# Antibody edits against a polymer-forming cytoskeletal protein

The target is a polymer-forming cytoskeletal protein from Planctomycetota, possibly a single domain, whose residues appear without a prefix: MAENSGGNTVIGSDASFKGEITFEGAMRVDGKFEGKIHSKGKLSLGRTAEIQAEVNAAHVTIEGGFRGQVSAQDRVEIAATARVQGDIRSTKLVVAEGATLVGNVNVSPDALKGSAPVNPQQPRPPEPPRR

The starting antibody Fv has heavy (H:) and light (L:) chains, each numbered sequentially: VH: QVQLVQSGSELKKPGASVKVSCKASGYNFKFFNINWVRQAPGQGLEWMGWIGPGSGEATYAQGFTGRFVFSLDTSVSTAYLQISSLKAEDTAVYYCARLAEGKDNPFDLNLGLGVWGQGTTVTVSS VL: DIQMTQSPSTLSASVGDRVTITCRASQSIGDNLAWYQQKPGKAPKLLIYKASTLQSGVPSRFSGSGSGTEFTLTISSLQPDDFATYYCQQGRYLPWTFGQGTKLEIK

Every structure and outcome here is a computed prediction, with nothing measured in a lab.

1. H:Leu99, in CDR-H3, grazes Gln85 and Val102. Would ordering H:L99D give me a better binder than the starting design? No, a worse one is predicted. The aspartate hydrogen-bonds to Gln85, but the pose shifts, costing the H:Glu101 salt bridge to Arg67 and the H:Trp50 hydrogen bond to Asn104. A charge probably sits poorly beside nonpolar Val102.

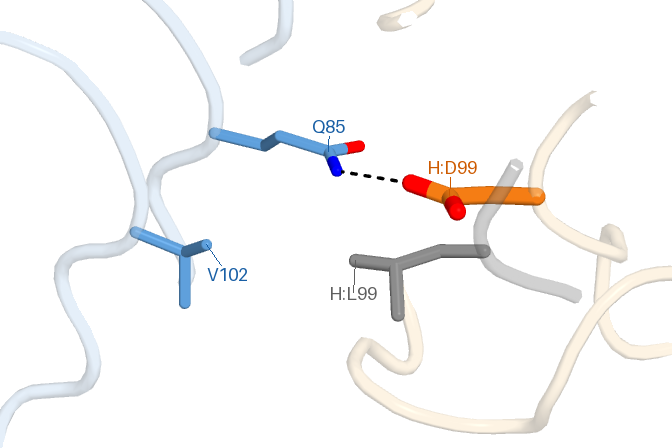
H:L99D beside Gln85 and Val102, with the old side chain gray, the new one orange and target residues blue. Dashes in these pictures mark polar contacts in a single prediction; the text goes by what most predictions agree on, which may be fewer bonds.

2. H:Asn33 in CDR-H1 lightly touches Gln85, Val102 and Gly103, while H:Ala58 in CDR-H2 brushes Asn104 and H:Asn105 in CDR-H3 brushes Arg83. Does H:N33G + H:A58P + H:N105D favour binding or disfavour it? The prediction strongly disfavours it. No reliable pose emerges. Glycine loosens a backbone and proline restricts it, so either might disturb a loop, but neither is tested alone.

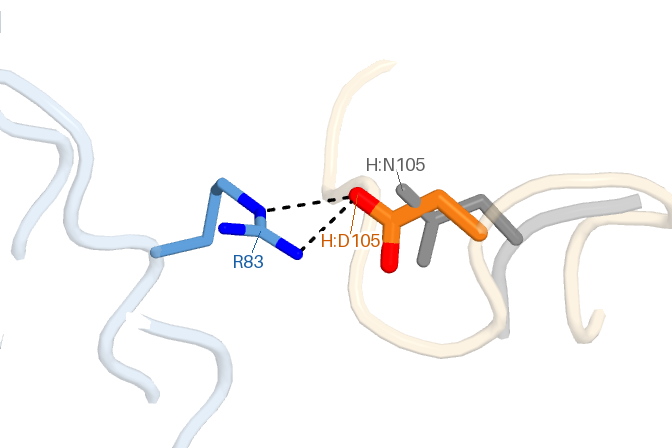
H:N105D with target Arg83.

3. H:Ile51 in CDR-H2 hardly reaches Asn104, and L:Tyr93 in CDR-L3 rests against Pro128. Can you tell me whether H:I51V + L:Y93W improves or worsens binding? It is predicted to worsen it. The valine keeps its faint contact, but the pose moves and the tryptophan leaves Pro128, only skimming Arg124. The larger ring may fit this proline-rich tail less well.

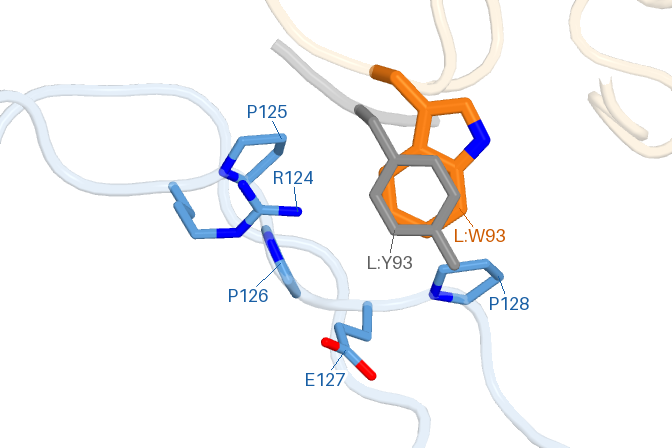
L:Y93W beside the target stretch from Arg124 to Pro128.

4. H:Asn33 lies at the edge of contact with Gln85, Val102 and Gly103. Would ordering H:N33K alone give me a better binder? No, a far worse one is expected. The complex has no dependable pose. These neighbours are uncharged, so the likely trouble is burying a charge without a partner.

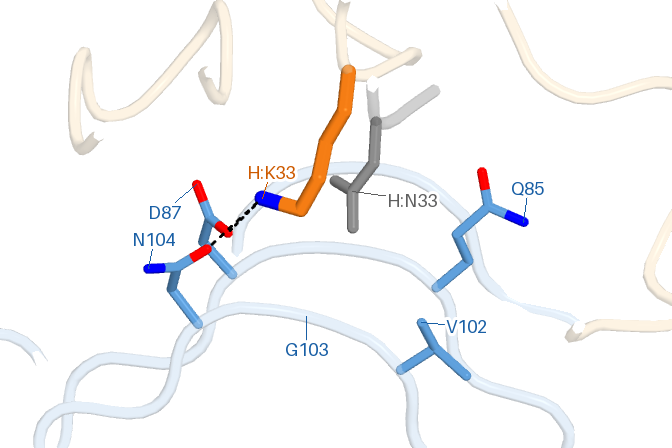
H:N33K with Gln85, Asp87, Val102, Gly103 and Asn104.

5. H:Glu57, in CDR-H2, forms a salt bridge with Arg89, bonds through the backbone to Asn104 and lies against Asn104 and Val118. H:Leu99 grazes Gln85 and Val102. Does H:E57R + H:L99Y favour binding or disfavour it? It heavily disfavours predicted binding. The antibody cannot be placed with confidence. Arginine facing Arg89 plausibly turns attraction into repulsion, though the bulky tyrosine could also interfere.

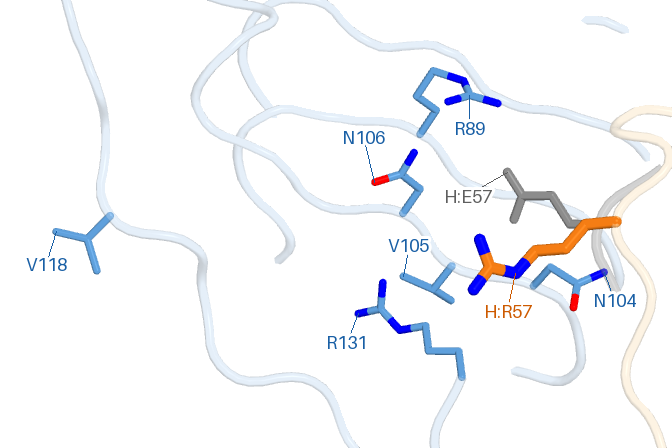
H:E57R among target residues including Arg89, Asn104 and Val118.

6. H:Asn28 in CDR-H1 just reaches Glu34, and H:Ser55 in CDR-H2 hydrogen-bonds to Asp87. Can you tell me whether H:N28K + H:S55W improves or worsens binding? It improves predicted binding, and this candidate becomes the current lead. The lysine forms a salt bridge with Glu34, while the tryptophan spreads over Gln69, Ser71, Asp87, Ile88 and Arg89. In the shifted pose, H:Gly54 gains a backbone hydrogen bond to Asp87. Both charge pairing and a broad ring across the strands could contribute.

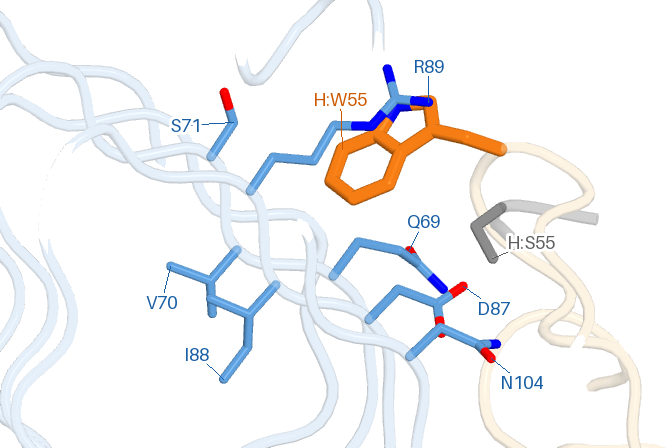
H:S55W with target residues including Gln69, Ser71, Asp87, Ile88 and Arg89.

7. In CDR-H1, H:Phe31 nestles against Gln52, Ala53, Arg67 and Gly68, and H:Phe32 also leans on Arg67. H:Ala58 brushes Asn104. Would ordering H:F31R + H:F32H + H:A58T give me a better binder than the current lead? No, the prediction is much worse. No convincing pose remains. Losing the phenyl rings around Arg67 and bringing a positive charge near it is a likely cause.

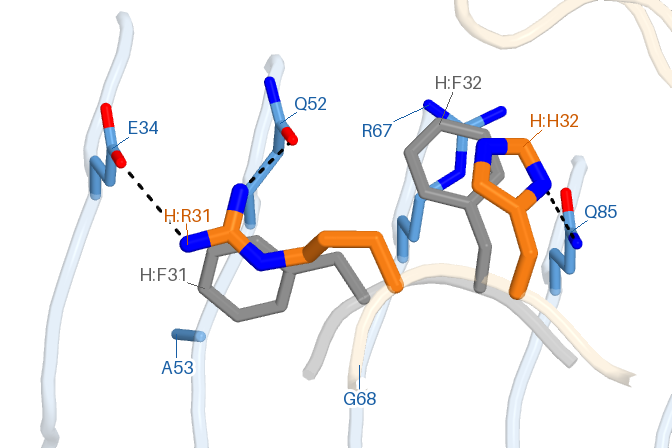
H:F31R + H:F32H with target residues including Gln52, Ala53, Arg67 and Gly68.

8. In CDR-H3, H:Phe107 covers Glu50 to Gln52 and Gly65 to Arg67, while H:Leu109 covers Arg83 to Gln85, Thr100 and Val102. Does H:F107Y + H:L109F favour binding or disfavour it? The computed result disfavours it. The tyrosine hydrogen-bonds to the Ile51 backbone but leaves Gln52, and the new phenylalanine trades Thr100 and Val102 for Phe66 and Arg67. The pose shifts, suggesting that the larger pair fits less comfortably.

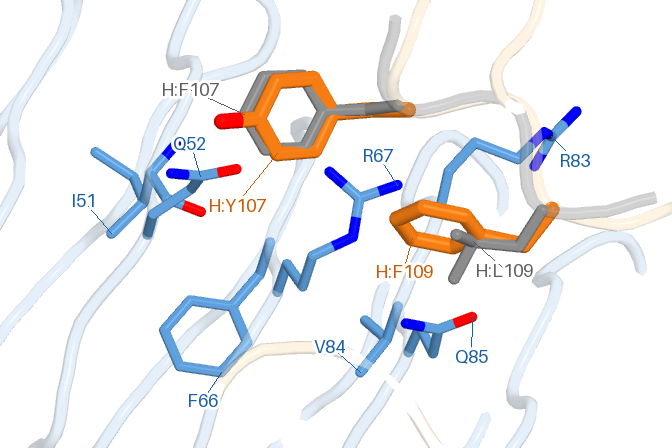
H:F107Y + H:L109F with target residues including Ile51, Phe66, Arg67 and Arg83 to Gln85.

9. H:Trp55 lies across Gln69, Ser71 and Asp87 to Arg89, and H:Glu57 holds Arg89 and Asn104. Can you tell me whether H:W55S + H:E57G improves or worsens binding? It is expected to worsen it greatly. The pose becomes uncertain. The starting design docks with serine at H:55, so losing the glutamate's salt bridge probably matters on top of losing the ring.

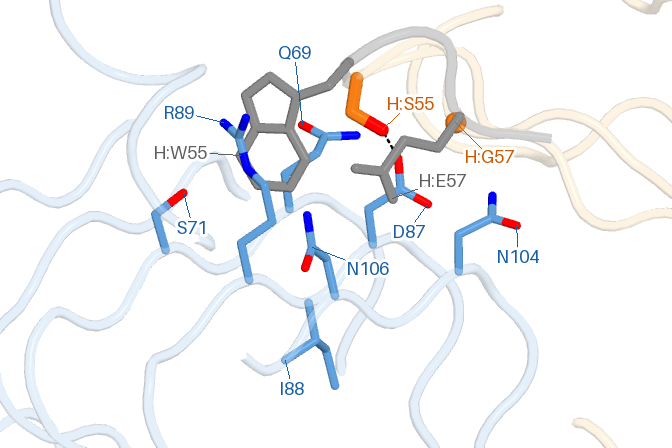
H:W55S + H:E57G with target residues including Gln69, Asp87, Arg89 and Asn104.

10. H:Asn105 and H:Asn110 in CDR-H3, and L:Leu94 in CDR-L3, make no lasting target contact in the current lead. Would ordering H:N105D + H:N110L + L:L94S give me a better binder? Yes, a better one is predicted, and all three edits carry forward. The aspartate forms a salt bridge with Arg83, the leucine grazes Thr100 and the serine stays free. As the pose adjusts, H:Asn33 and H:Thr59 gain backbone hydrogen bonds to Gln85 and Asn104, respectively, while the H:Gly54 bond to Asp87 and a salt bridge from H:Lys30 to Glu54 disappear. The new charge pair may help, but no edit is isolated.

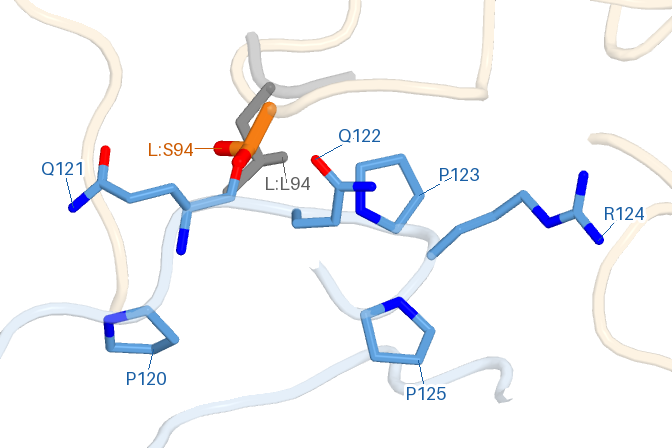
L:L94S beside the target stretch from Pro120 to Pro125.

11. H:Asn33 now makes a backbone hydrogen bond to Gln85. Does H:N33L favour binding or disfavour it? The prediction favours it, making this candidate the current lead. Leucine keeps that bond and adds packing against Gln85, Val102 and Gly103. This uncharged patch seems to prefer a compact hydrophobic side chain, which also fits the poor result with lysine.

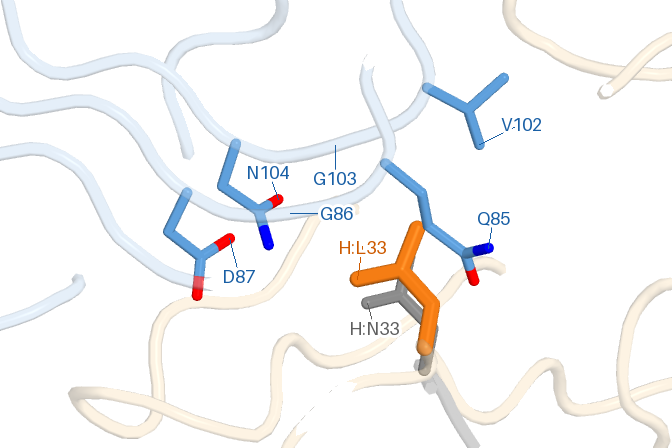
H:N33L with Gln85 to Asp87 and Val102 to Asn104.

12. L:Arg92, in CDR-L3, rests against Arg131 at the target's very end. Can you tell me whether L:R92K improves or worsens binding? Neither; it looks neutral in the prediction, so the current lead stands. Lysine keeps the charge but only skims Arg131, suggesting that this contact contributes little.

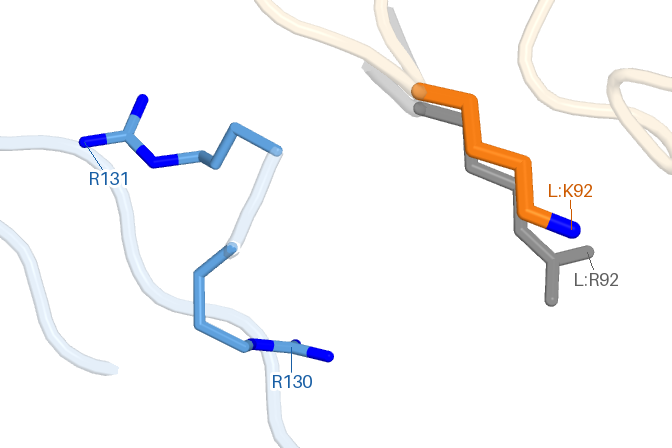
L:R92K with Arg130 and Arg131.

13. H:Ile51 still hardly reaches Asn104. Would ordering H:I51V alone give me a better binder? No, an equivalent one is expected, and isoleucine stays. Valine makes the same marginal contact. This points to L:Y93W as the likelier problem in candidate 3, although the surrounding design has since changed.

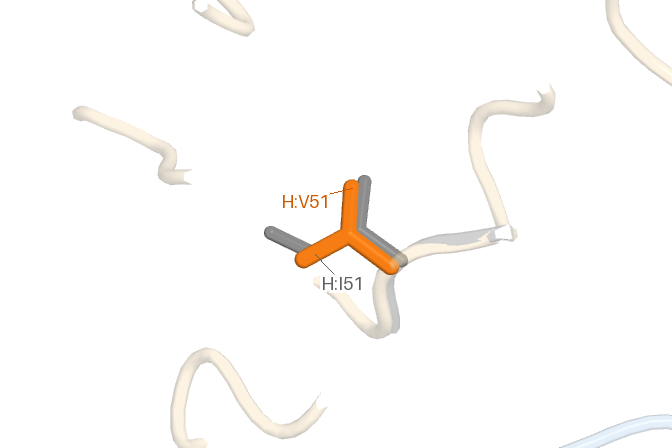
H:I51V, with no target residue near enough to draw.

14. H:Phe32 leans on Arg67, while L:Tyr93 now has no persistent partner. Does H:F32Y + L:Y93F favour predicted binding or disfavour it? Neither, it seems, and the edits are not kept. The new tyrosine retains the packing and adds a hydrogen bond to Arg67, while L:Phe93 stays unengaged. The extra bond may simply replace one to water.

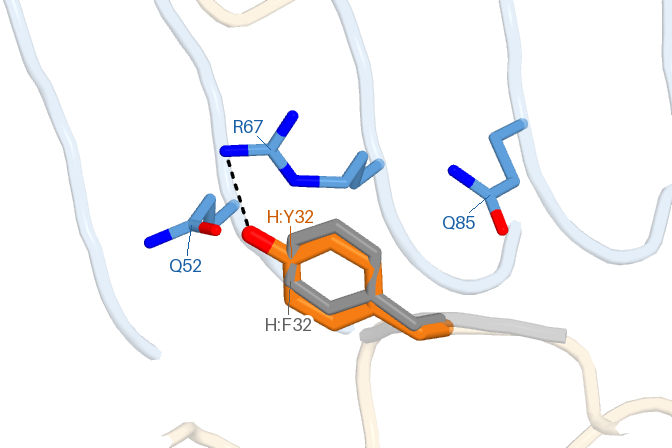
H:F32Y with Gln52, Arg67 and Gln85.

15. H:Asp105 pairs with Arg83, and H:Phe107 covers Glu50 to Gln52 and Gly65 to Arg67. Can you tell me whether H:D105N + H:F107M improves or worsens binding? Neither; the computed result is about level, leaving the current lead unchanged. Asparagine gives up the salt bridge and merely brushes Glu50 and Arg83. Methionine covers the same patch apart from Ile51. Unless the edits offset each other, neither the salt bridge nor the ring appears essential.

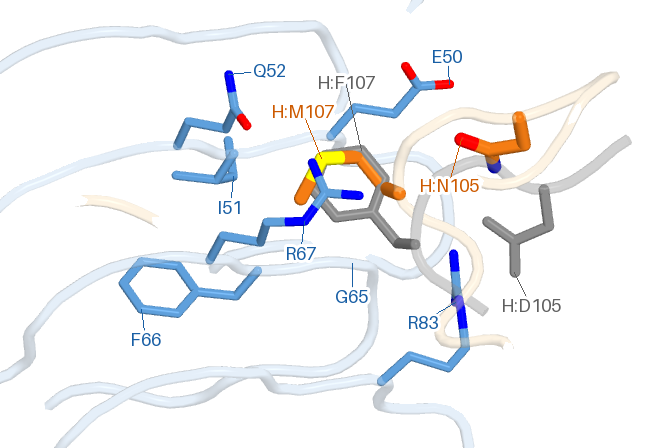
H:D105N + H:F107M with Glu50 to Gln52, Gly65 to Arg67 and Arg83.

16. H:Leu33 sits against Gln85, Val102 and Gly103, H:Glu57 holds Arg89 and Asn104, and L:Gly91 in CDR-L3 makes a backbone hydrogen bond to Arg131. Would ordering H:L33N + H:E57G + L:G91V give me a better binder? No, a far worse one is predicted. Asparagine only grazes its patch, glycine keeps just the backbone bond to Asn104, and valine loses Arg131. The pose shifts, and new backbone bonds to Asp87 evidently fail to compensate. Reversing H:N33L probably explains part of the drop, and the missing Arg89 salt bridge may deepen it.

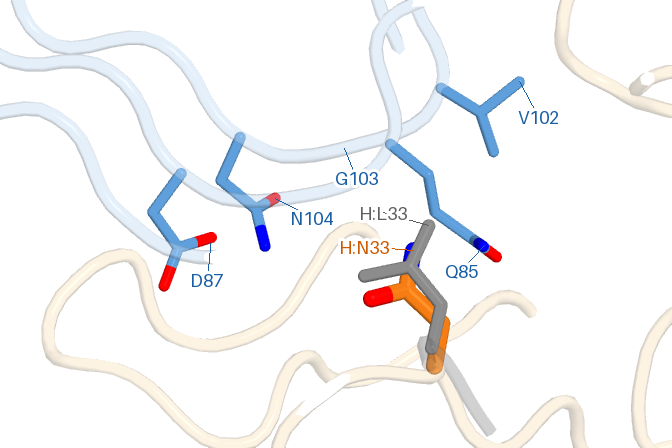
H:L33N with Gln85, Asp87 and Val102 to Asn104.

17. H:Phe31 contacts Glu34, Gln52, Ala53, Arg67 and Gly68, while H:Phe107 covers its patch from Glu50 to Gln52 and Gly65 to Arg67. Does H:F31I + H:F107Y favour binding or disfavour it? The prediction strongly disfavours it. Isoleucine retains only Gln52 and Arg67, and the pose moves. Tyrosine keeps its patch and adds a hydrogen bond to Gln52. The lost packing at H:31 is the more visible cause, but tyrosine at H:107 also appears in the weaker candidate 8.

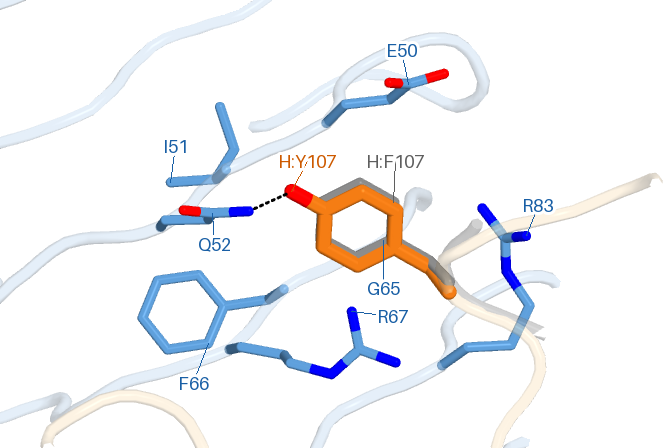
H:F107Y with Glu50 to Gln52, Gly65 to Arg67 and Arg83.

The best design overall is candidate 11, carrying H:N28K + H:N33L + H:S55W + H:N105D + H:N110L + L:L94S. It is predicted to bind far better than the start, with a confidently modelled interface.

Its sequence is: VH: QVQLVQSGSELKKPGASVKVSCKASGYKFKFFLINWVRQAPGQGLEWMGWIGPGWGEATYAQGFTGRFVFSLDTSVSTAYLQISSLKAEDTAVYYCARLAEGKDDPFDLLLGLGVWGQGTTVTVSS VL: DIQMTQSPSTLSASVGDRVTITCRASQSIGDNLAWYQQKPGKAPKLLIYKASTLQSGVPSRFSGSGSGTEFTLTISSLQPDDFATYYCQQGRYSPWTFGQGTKLEIK

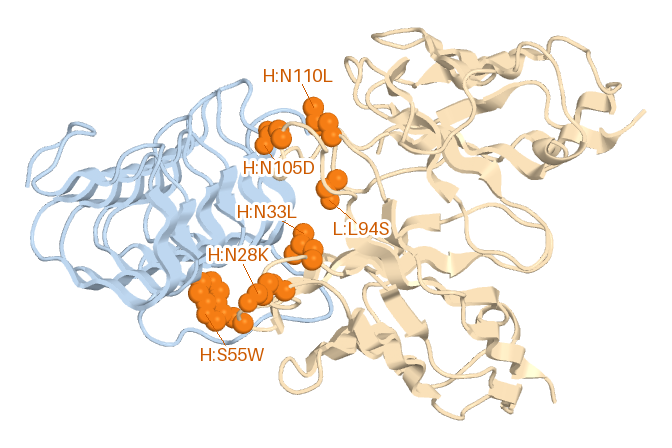
The whole final complex, with the target pale blue, the binder pale orange and side chains that differ from the start as orange spheres.

The predictions favour a binder that lays its heavy-chain loops across the target's strands. The clearest single preference is leucine at H:33, against Gln85, Val102 and Gly103. The favoured design also places phenylalanine at H:31 and an aromatic ring at H:32 around Arg67, and tryptophan at H:55 over Gln69 and Asp87 to Arg89. H:107 appears to accept phenylalanine or methionine, while H:Leu109 covers Arg83 to Gln85. H:Trp50 and L:Trp96 meet Val102 but are never varied.

Matched charges accompany this packing: H:Glu57 with Arg89, H:Lys28 with Glu34, H:Glu101 with Arg67 and the apparently dispensable H:Asp105 with Arg83. Every candidate that replaces H:Glu57 is predicted to be far worse, though each carries other edits.

The predictions argue against lysine at H:33 and aspartate at H:99. Less directly, they discourage removing the ring at H:31 or enlarging H:107 and H:109. Conservative swaps at H:51 and L:92 change little, and an added hydrogen bond is no guarantee of better predicted binding.